The starting design is a 94-residue helical minibinder, and its target is the lipoprotein NlpC from Gammaproteobacteria.

Target sequence: MRMGLLFVVLLLVGCSHRAPPVNGRLSDSITVIAQLNDQLGSWRGTPYRYGGMSRKGVDCSGFVYLTFRDKFDLQLPRSTAAQSDIGTRISKEDLLPGDLVFFRTGSGENGLHVGIYDTDNAFIHASTSQGVIRSSLDNVYWRKVFWQARRI

Starting binder sequence: SMLLMMILAKLARQLIRLARKFMRQARQRKHKSAEMKSKDPLMGRMIRHVAKQMRKALRAIREAESSEEEEAIAQELQALDQMLKKMEKMLKQM

Structure prediction before any mutation:
């Protein structure tokens, strides 16, 4: 009984302990929100193309790669798998503009998909079905397939 | 601490004033060109983002137990102040 109570107390303390703030390369959230809005405006509707790196067609990790290069002057790995291993893991509740969101869709690049969080539980990405769009993490599909988030 | 709470309260009042000014200007733009109205969703998203960060800061102030935590919170409040200044400048240019 006493050991069970101590274990429960340790779990509650561990669960309630607030992790230190995670500082990333993109600390100016207002500028990041504006830059992501501009990127979406320029790229909206660009069709999905596996391996694509242009306005004629782009894949999910390609869109992330180009966005970080062109808007943030940061070079990321090109593949979704490599992008999923960089930076610091961020909980869904702690998402900030510019964080990467990863999904296990079972299609696309090795069954993985990536987008860029902006605000309001939404992200921008190159969707396989709709091209470059803004989608919601609250959508039933995206909620179901959500994997992890990373802060560069 | 009392100081951090006073700073956050000041920033919250600044956000409220900014949001009220934005809503007045957006209402007036409702009767104007589509181009002028297209920037309203962006400012709205920024306001909601800063409001969310302020609620997180309030919780952090209430839960802080060390000087290291209070220093980290002070840095977060300074970042919020810079965000508000940037948003005020953007609102003037709209």
């Amino acid at each position: 009984m006493r050991m069970g109570l101590l274990f429960v107390v340790l779990l509650l303390v561990g669960c309630s302990h607030r992790a230190p703030p995670v500082n990333g390369r993109l600390s100016d959230s207002i500028t990041v929100i504006a830059q992501l809005n501009d990127q979406l405006g320029s790229w909206r509707g660009t069709p999905y193309r596996y391996g694509g790196m242009s306005r004629k067609g782009v894949d999910c990790s390609g869109f992330v790669y180009l966005t970080f290069r062109d808007k943030f002057d940061l070079q990321l790995p090109r593949s979704t798998a490599a992008q999923s291993d960089i930076g610091t893991r961020i909980s869904k509740e702690d998402l900030l503009p510019g964080d990467l969101v990863f999904f296990r869709t079972g299609s696309g690049e090795n069954g993985l998909h990536v987008g860029i969080y902006d605000t309001d539980n939404a992200f921008i990405h190159a969707s396989t079905s709709q091209g470059v769009i803004r989608s919601s993490l609250d959508n039933v599909y995206w909620r179901k397939v959500f994997w992890q988030a990373r802060r560069i | 601490s009392m100081l951090l709470m006073m700073i956050l309260a000041k920033l919250a009042r600044q956000l409220i004033r900014l949001a009220r000014k934005f809503m007045r200007q957006a209402r007036q733009r409702k009767h104007k060109s589509a181009e002028m109205k297209s920037k309203d969703p962006l400012m709205g998203r920024m306001i909601r983002h800063v409001a969310k960060q302020m609620r997180k800061a309030l919780r952090a102030i209430r839960e802080a137990e060390s000087s290291e935590e209070e220093e980290a919170i002070a840095q977060e409040l300074q970042a919020l102040d810079q965000m508000l200044k940037k948003m005020e400048k953007m609102l003037k240019q709209m």

The binder rests its second and third helices against a helical stretch of the target. Binder residues L42, M46, M83 and M87 together cover the target's nonpolar I30, I33 and A34, while binder H49 lies against S29, I33 and P97. Around them, the binder's R45, R48, K56 and K86 form salt bridges with the target's D118, D120, D94 and D28, respectively.

All structures and effects described here come from computation and remain unverified by experiment. Each trial changes the template, meaning the best design so far, and is compared with it. Changes always refer to binder residues.

What happens when R45S in the second helix is combined with M83I and M90I in the third? The variant is predicted to bind worse. R45 hydrogen-bonds to target N37 and touches T119 besides pairing with D118; serine trades all this for a hydrogen bond to D120. Both isoleucines stay near target I30, but the binder shifts and its M46 leaves target A34. No one change can be singled out.

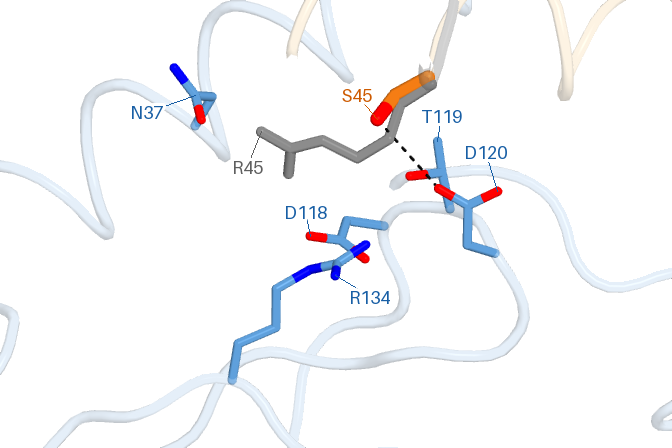
R45S is shown with the old side chain in gray, the new one in orange and target N37, D118, T119, D120 and R134 in blue. These views use one predicted model apiece and draw its polar contacts as dashes; the text follows the consensus of the predictions, so the two can differ.

How does the second helix take L42Y with R45E? The pair is predicted to impair binding severely, leaving no reliable placement on the target. Tyrosine may be too bulky for the leucine's spot on target I33, A34 and N37, and glutamate puts a negative charge where arginine paired with target D118.

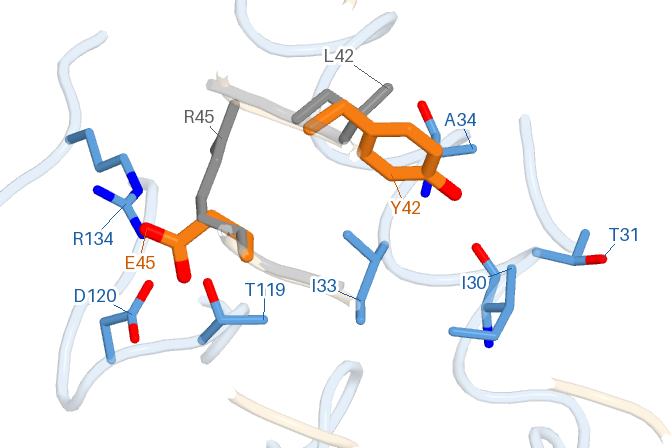
L42Y and R45E are overlaid on the earlier pose, near target I30, I33, A34, T119, D120 and R134.

What do the aromatic changes R45F and H49F do in the same helix? They are predicted to be neutral. F45 gives up arginine's polar bonds and rests on target T119 and R134, while F49 keeps histidine's neighbors and adds target L26 and L96. Binder K86 loses hold of target I30 and T31, so gains and losses may cancel. The starting design remains the template.

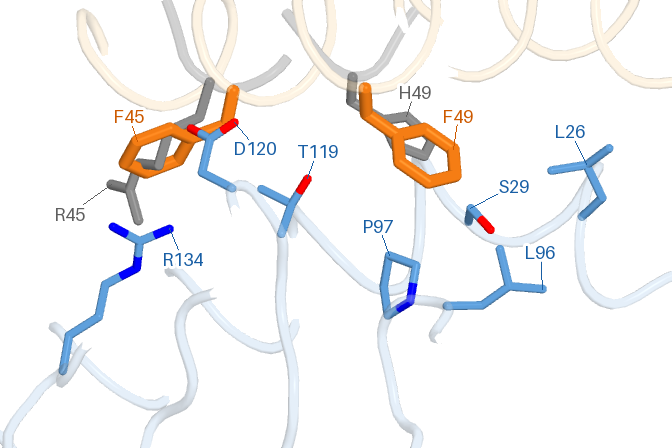
R45F and H49F appear among target L26, S29, L96, P97, T119, D120 and R134.

What comes of S38D in the second helix and E76D in the third? The design is predicted to bind better and becomes the template. Position 38 has no lasting contact before or after. E76 only grazes target P21, whereas the shorter D76 lies against L26, and as the binder shifts, its Q53 and A79 also reach L26, with A79 touching S27 too. This wider coverage may help, though the changes are not tested separately.

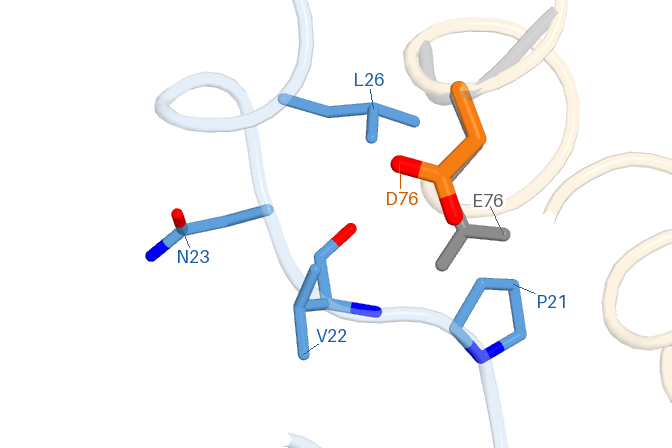
E76D is shown near target P21, V22, N23 and L26, with the old binder overlaid on the new pose.

How does A12Q in the first helix fare with M46S in the second? The combination is predicted to be deleterious. Position 12 stays off the interface. M46 spans target I30, I33 and A34, but serine only brushes the isoleucines, and binder L42 slips from target N37. Lost nonpolar packing is the likely cause, even though binder M90 gains contact with target I30.

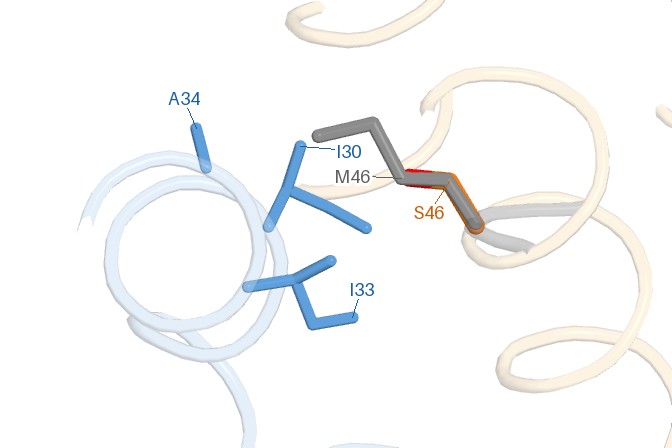
M46S is shown beside target I30, I33 and A34.

What is the effect of L42T in the second helix with I73F in the third? The variant is predicted to bind more weakly. Threonine hydrogen-bonds to target N37 but no longer covers I33 and A34, and binder D76 leaves target L26. Position 73 makes no lasting contact, so a polar bond appears to be a poor substitute for leucine's packing.

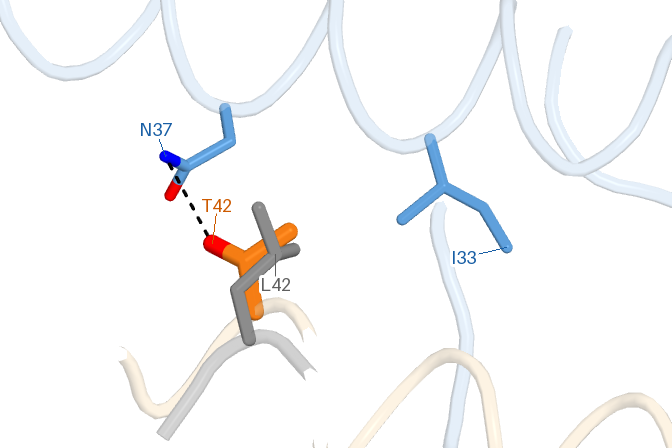
L42T is shown near target I33 and N37, with the old binder overlaid on the new pose.

What follows from D40G and R55W, both in the second helix? They are predicted to impair binding. Glycine removes a negative charge near target D120, which ought to be favorable, and position 55 stays clear of the target. The contacts do not explain the result, although glycine can destabilize a helix.

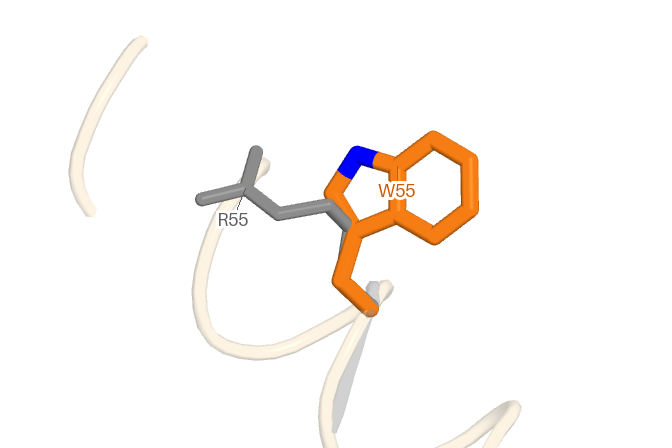
R55W is shown with the old binder overlaid on the new pose and no target residue close enough to draw.

What if A12L in the first helix joins A51F and A60F in the second? The larger side chains are predicted to be neutral. The binder shifts, but none of these positions engages the target before or after, so the added nonpolar surface seems to go unused.

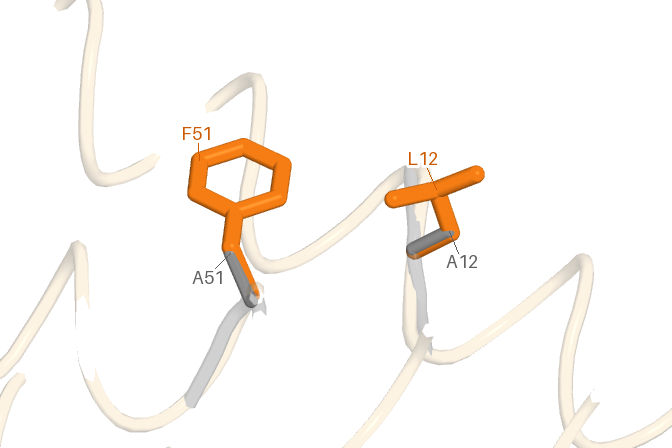
A12L and A51F are shown with the old binder overlaid on the new pose and no target residue within drawing range.

How does the second helix respond to L42K and K56R? Binding is predicted to be far worse, with no dependable arrangement of the complex. K56R conserves the charge that pairs with target D94. L42K places a charge against the nonpolar I33 and A34 of the target, making it the likelier culprit.

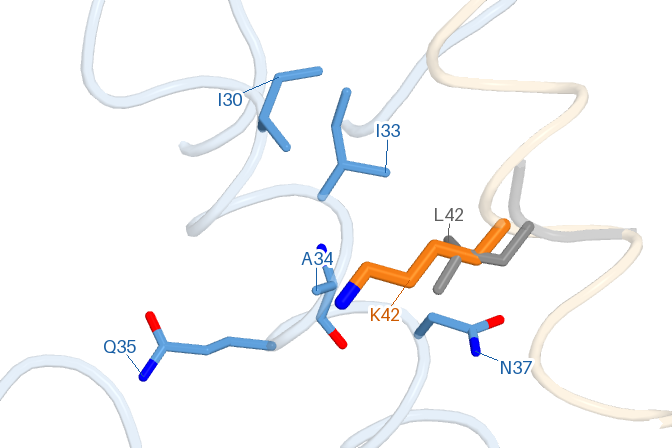
L42K is overlaid on the earlier pose, near target I30, I33, A34, Q35 and N37.

What does M23E in the first helix do alongside the reversal D76E? The pair is predicted to be neutral. Position 23 is away from the target. E76 returns to grazing target P21, and the contacts that binder positions 53, 76 and 79 had gained around target L26 disappear. That casts doubt on those contacts as the source of the earlier gain. The template keeps D76.

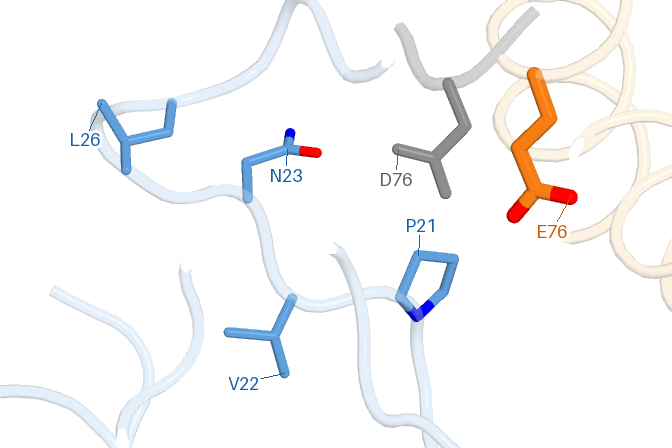
D76E is shown near target P21, V22, N23 and L26.

What about positive charges in the third helix, through D76R and A79K? These are predicted to leave binding about the same. R76 moves from target L26 to V22, K79 keeps only a glancing contact with target S27, and binder M83 leaves S27. This edge of the interface appears to tolerate varied side chains.

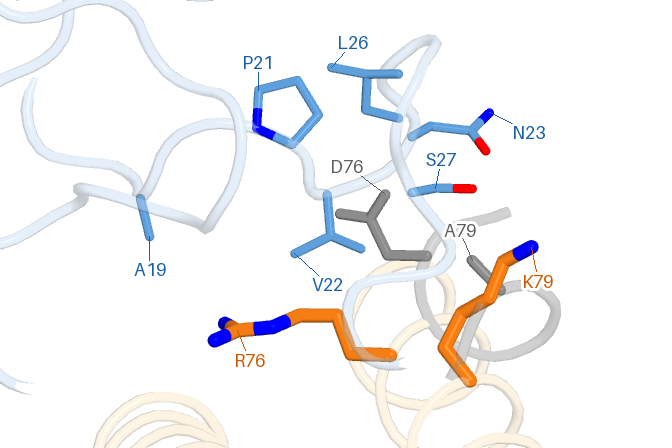
D76R and A79K appear near target A19, P21, V22, N23, L26 and S27.

How do H49R and E63L in the second helix combine with L80T in the third? They are predicted to be strongly deleterious, and the model finds no convincing complex. In the template, H49 hydrogen-bonds to target S29 and nestles against I33 and P97, L80 touches target L26, and E63 has no partner. A long, charged arginine may fit poorly where either ring is accepted, but threonine's smaller nonpolar surface could also matter.

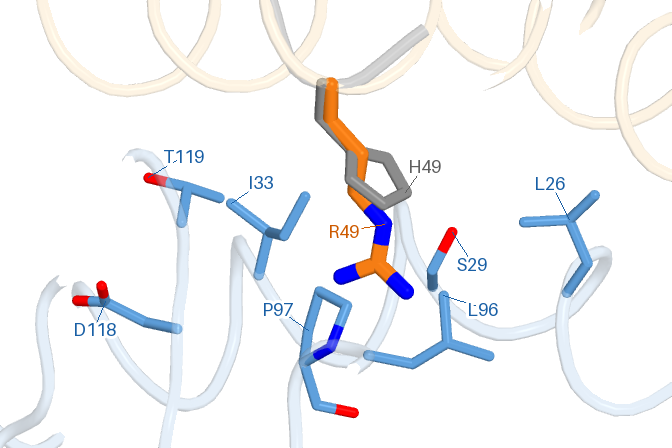
H49R is overlaid on the earlier pose, among target L26, S29, I33, L96, P97, D118 and T119.

What results from R45L in the second helix with L80N and K86M in the third? The design is predicted to bind much more weakly and cannot be placed with confidence. Leucine and methionine cannot make the hydrogen bonds of R45 to target N37 and of K86 to target T31, while asparagine puts a polar group by target L26. Position 80 turns polar in the preceding trial too, which is suggestive but not conclusive.

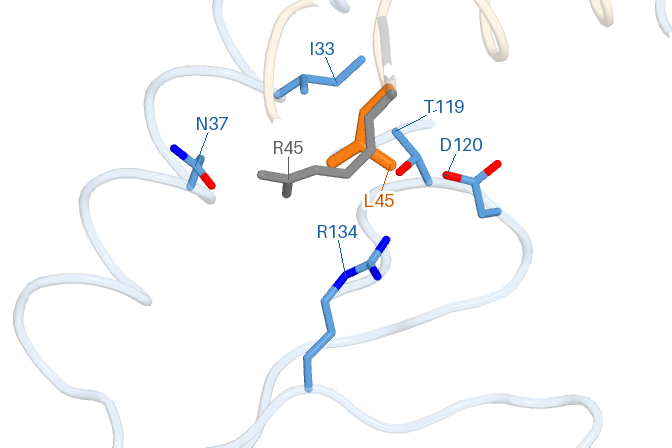
R45L is overlaid on the earlier pose, near target I33, N37, T119, D120 and R134.

What happens when M46G accompanies D76E? This pairing is predicted to impair binding greatly, and the binder's position becomes uncertain. Since D76E is tolerated in an earlier trial, glycine is probably responsible. It removes the side chain covering target I30, I33 and A34, going further than serine does, and may also loosen the helix.

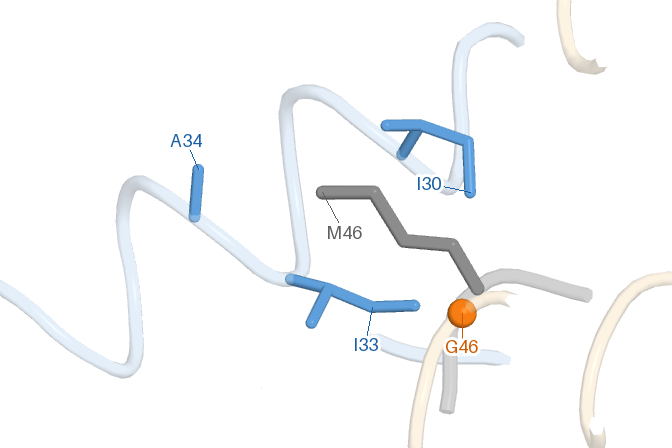
M46G is shown beside target I30, I33 and A34.

How does M23L fare together with R45S and K56R? The set is predicted to be neutral. Position 23 remains off the interface, and S45 again hydrogen-bonds to target D120 in place of N37. R56 preserves lysine's bond to the target E93 backbone and its salt bridge with D94, and also packs against D94. Unless the changes offset each other, arginine is dispensable at 45 and acceptable at 56.

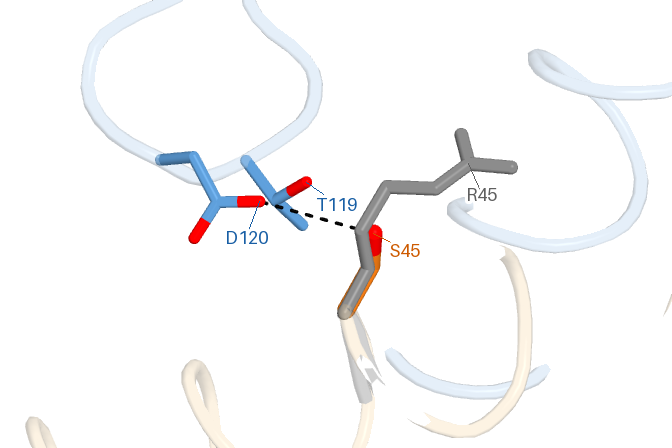
R45S is shown near target T119 and D120, with the old binder overlaid on the new pose.

What do K10R in the first helix and M36Q and P41A in the second bring? They are predicted to improve binding, and this design becomes the template. None of these positions holds the target before or after, but the binder shifts so that its Q75 touches target N23 and its D76 hydrogen-bonds to that residue. Replacing proline may steady the helix next to binder L42, though the credit cannot be divided.

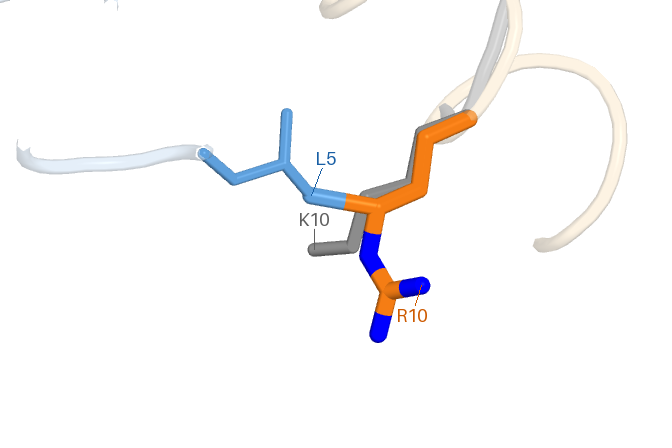
K10R is shown near target L5, with the old binder overlaid on the new pose.

What is the outcome of Q53K, K56L and R59L along the second helix? The variant is predicted to bind worse. K53 leaves target L26 and merely skims S29 and L96. The leucines lose K56's bonds to target D94 and the E93 backbone, and R59's salt bridge with E93. The target N23 contacts also vanish, although binder K86 regains target D28. The acidic loop seems to favor positive partners.

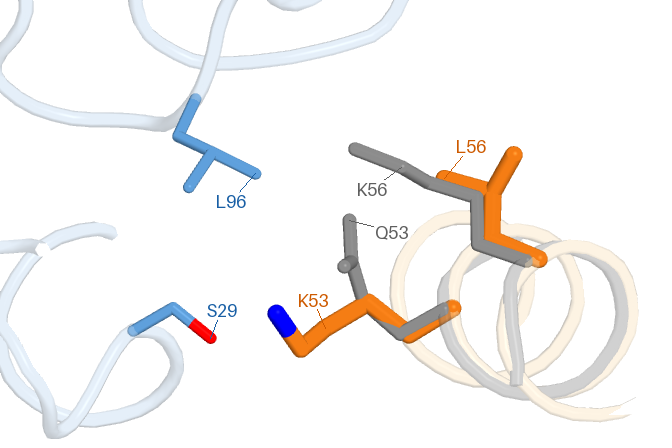
Q53K and K56L are shown near target S29 and L96, with the old binder overlaid on the new pose.

How does I7V in the first helix fare with Q78H in the third? These changes are predicted to be neutral and are not kept. V7 loses isoleucine's contact with target V8 and V9, H78 loses glutamine's contact with target V22, and binder Q75 and D76 let go of target N23. These peripheral contacts appear to contribute little.

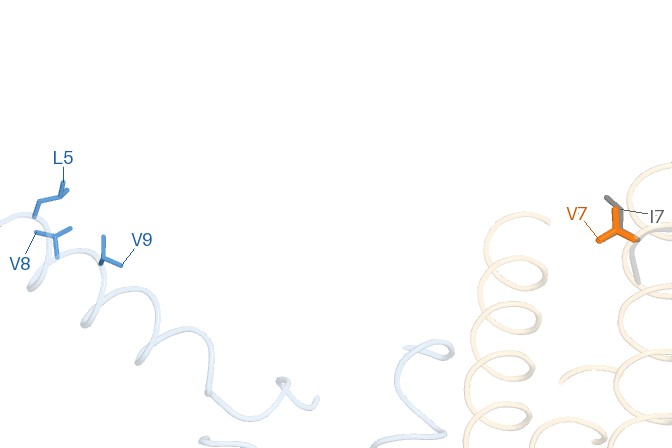
I7V is shown near target L5, V8 and V9.

The best design overall carries K10R, M36Q, S38D, P41A and E76D. It is predicted to bind far better than the starting design, with a confidently modelled interface in which binder D38 hydrogen-bonds to target N37.

Final binder sequence: SMLLMMILARLARQLIRLARKFMRQARQRKHKSAEQKDKDALMGRMIRHVAKQMRKALRAIREAESSEEEEAIAQDLQALDQMLKKMEKMLKQM

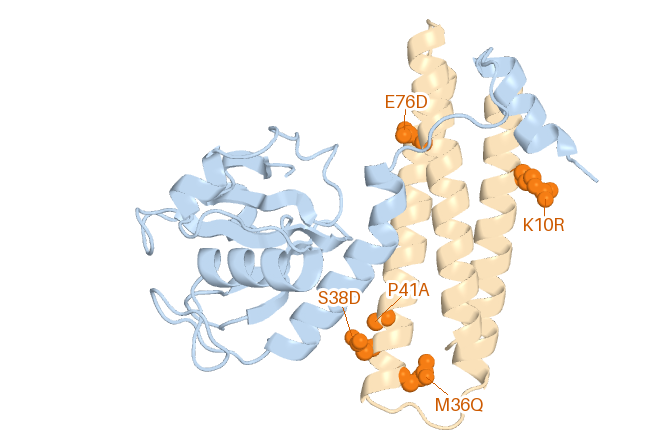
The whole final complex is shown with the target in pale blue, the binder in pale orange and the side chains that differ from the start as orange spheres.

For this target, the predictions favor a nonpolar center, with binder L42 and M46 covering target I30, I33 and A34, and M83 and M87 adding to the packing on I30. They favor a ring at binder position 49, either histidine or phenylalanine, and more tentatively leucine at 80, by target L26. At the rim, positive side chains at binder positions 56 and 59 suit target D94 and E93, while positions 45, 76 and 79 accept some variety. Most changes in the best design lie outside the main contacts, so helix stability and positioning may matter too. The predictions argue against polar, charged or bulky aromatic residues at binder position 42, small residues at 46, and stripping away the positive charges that face the target's acidic loop.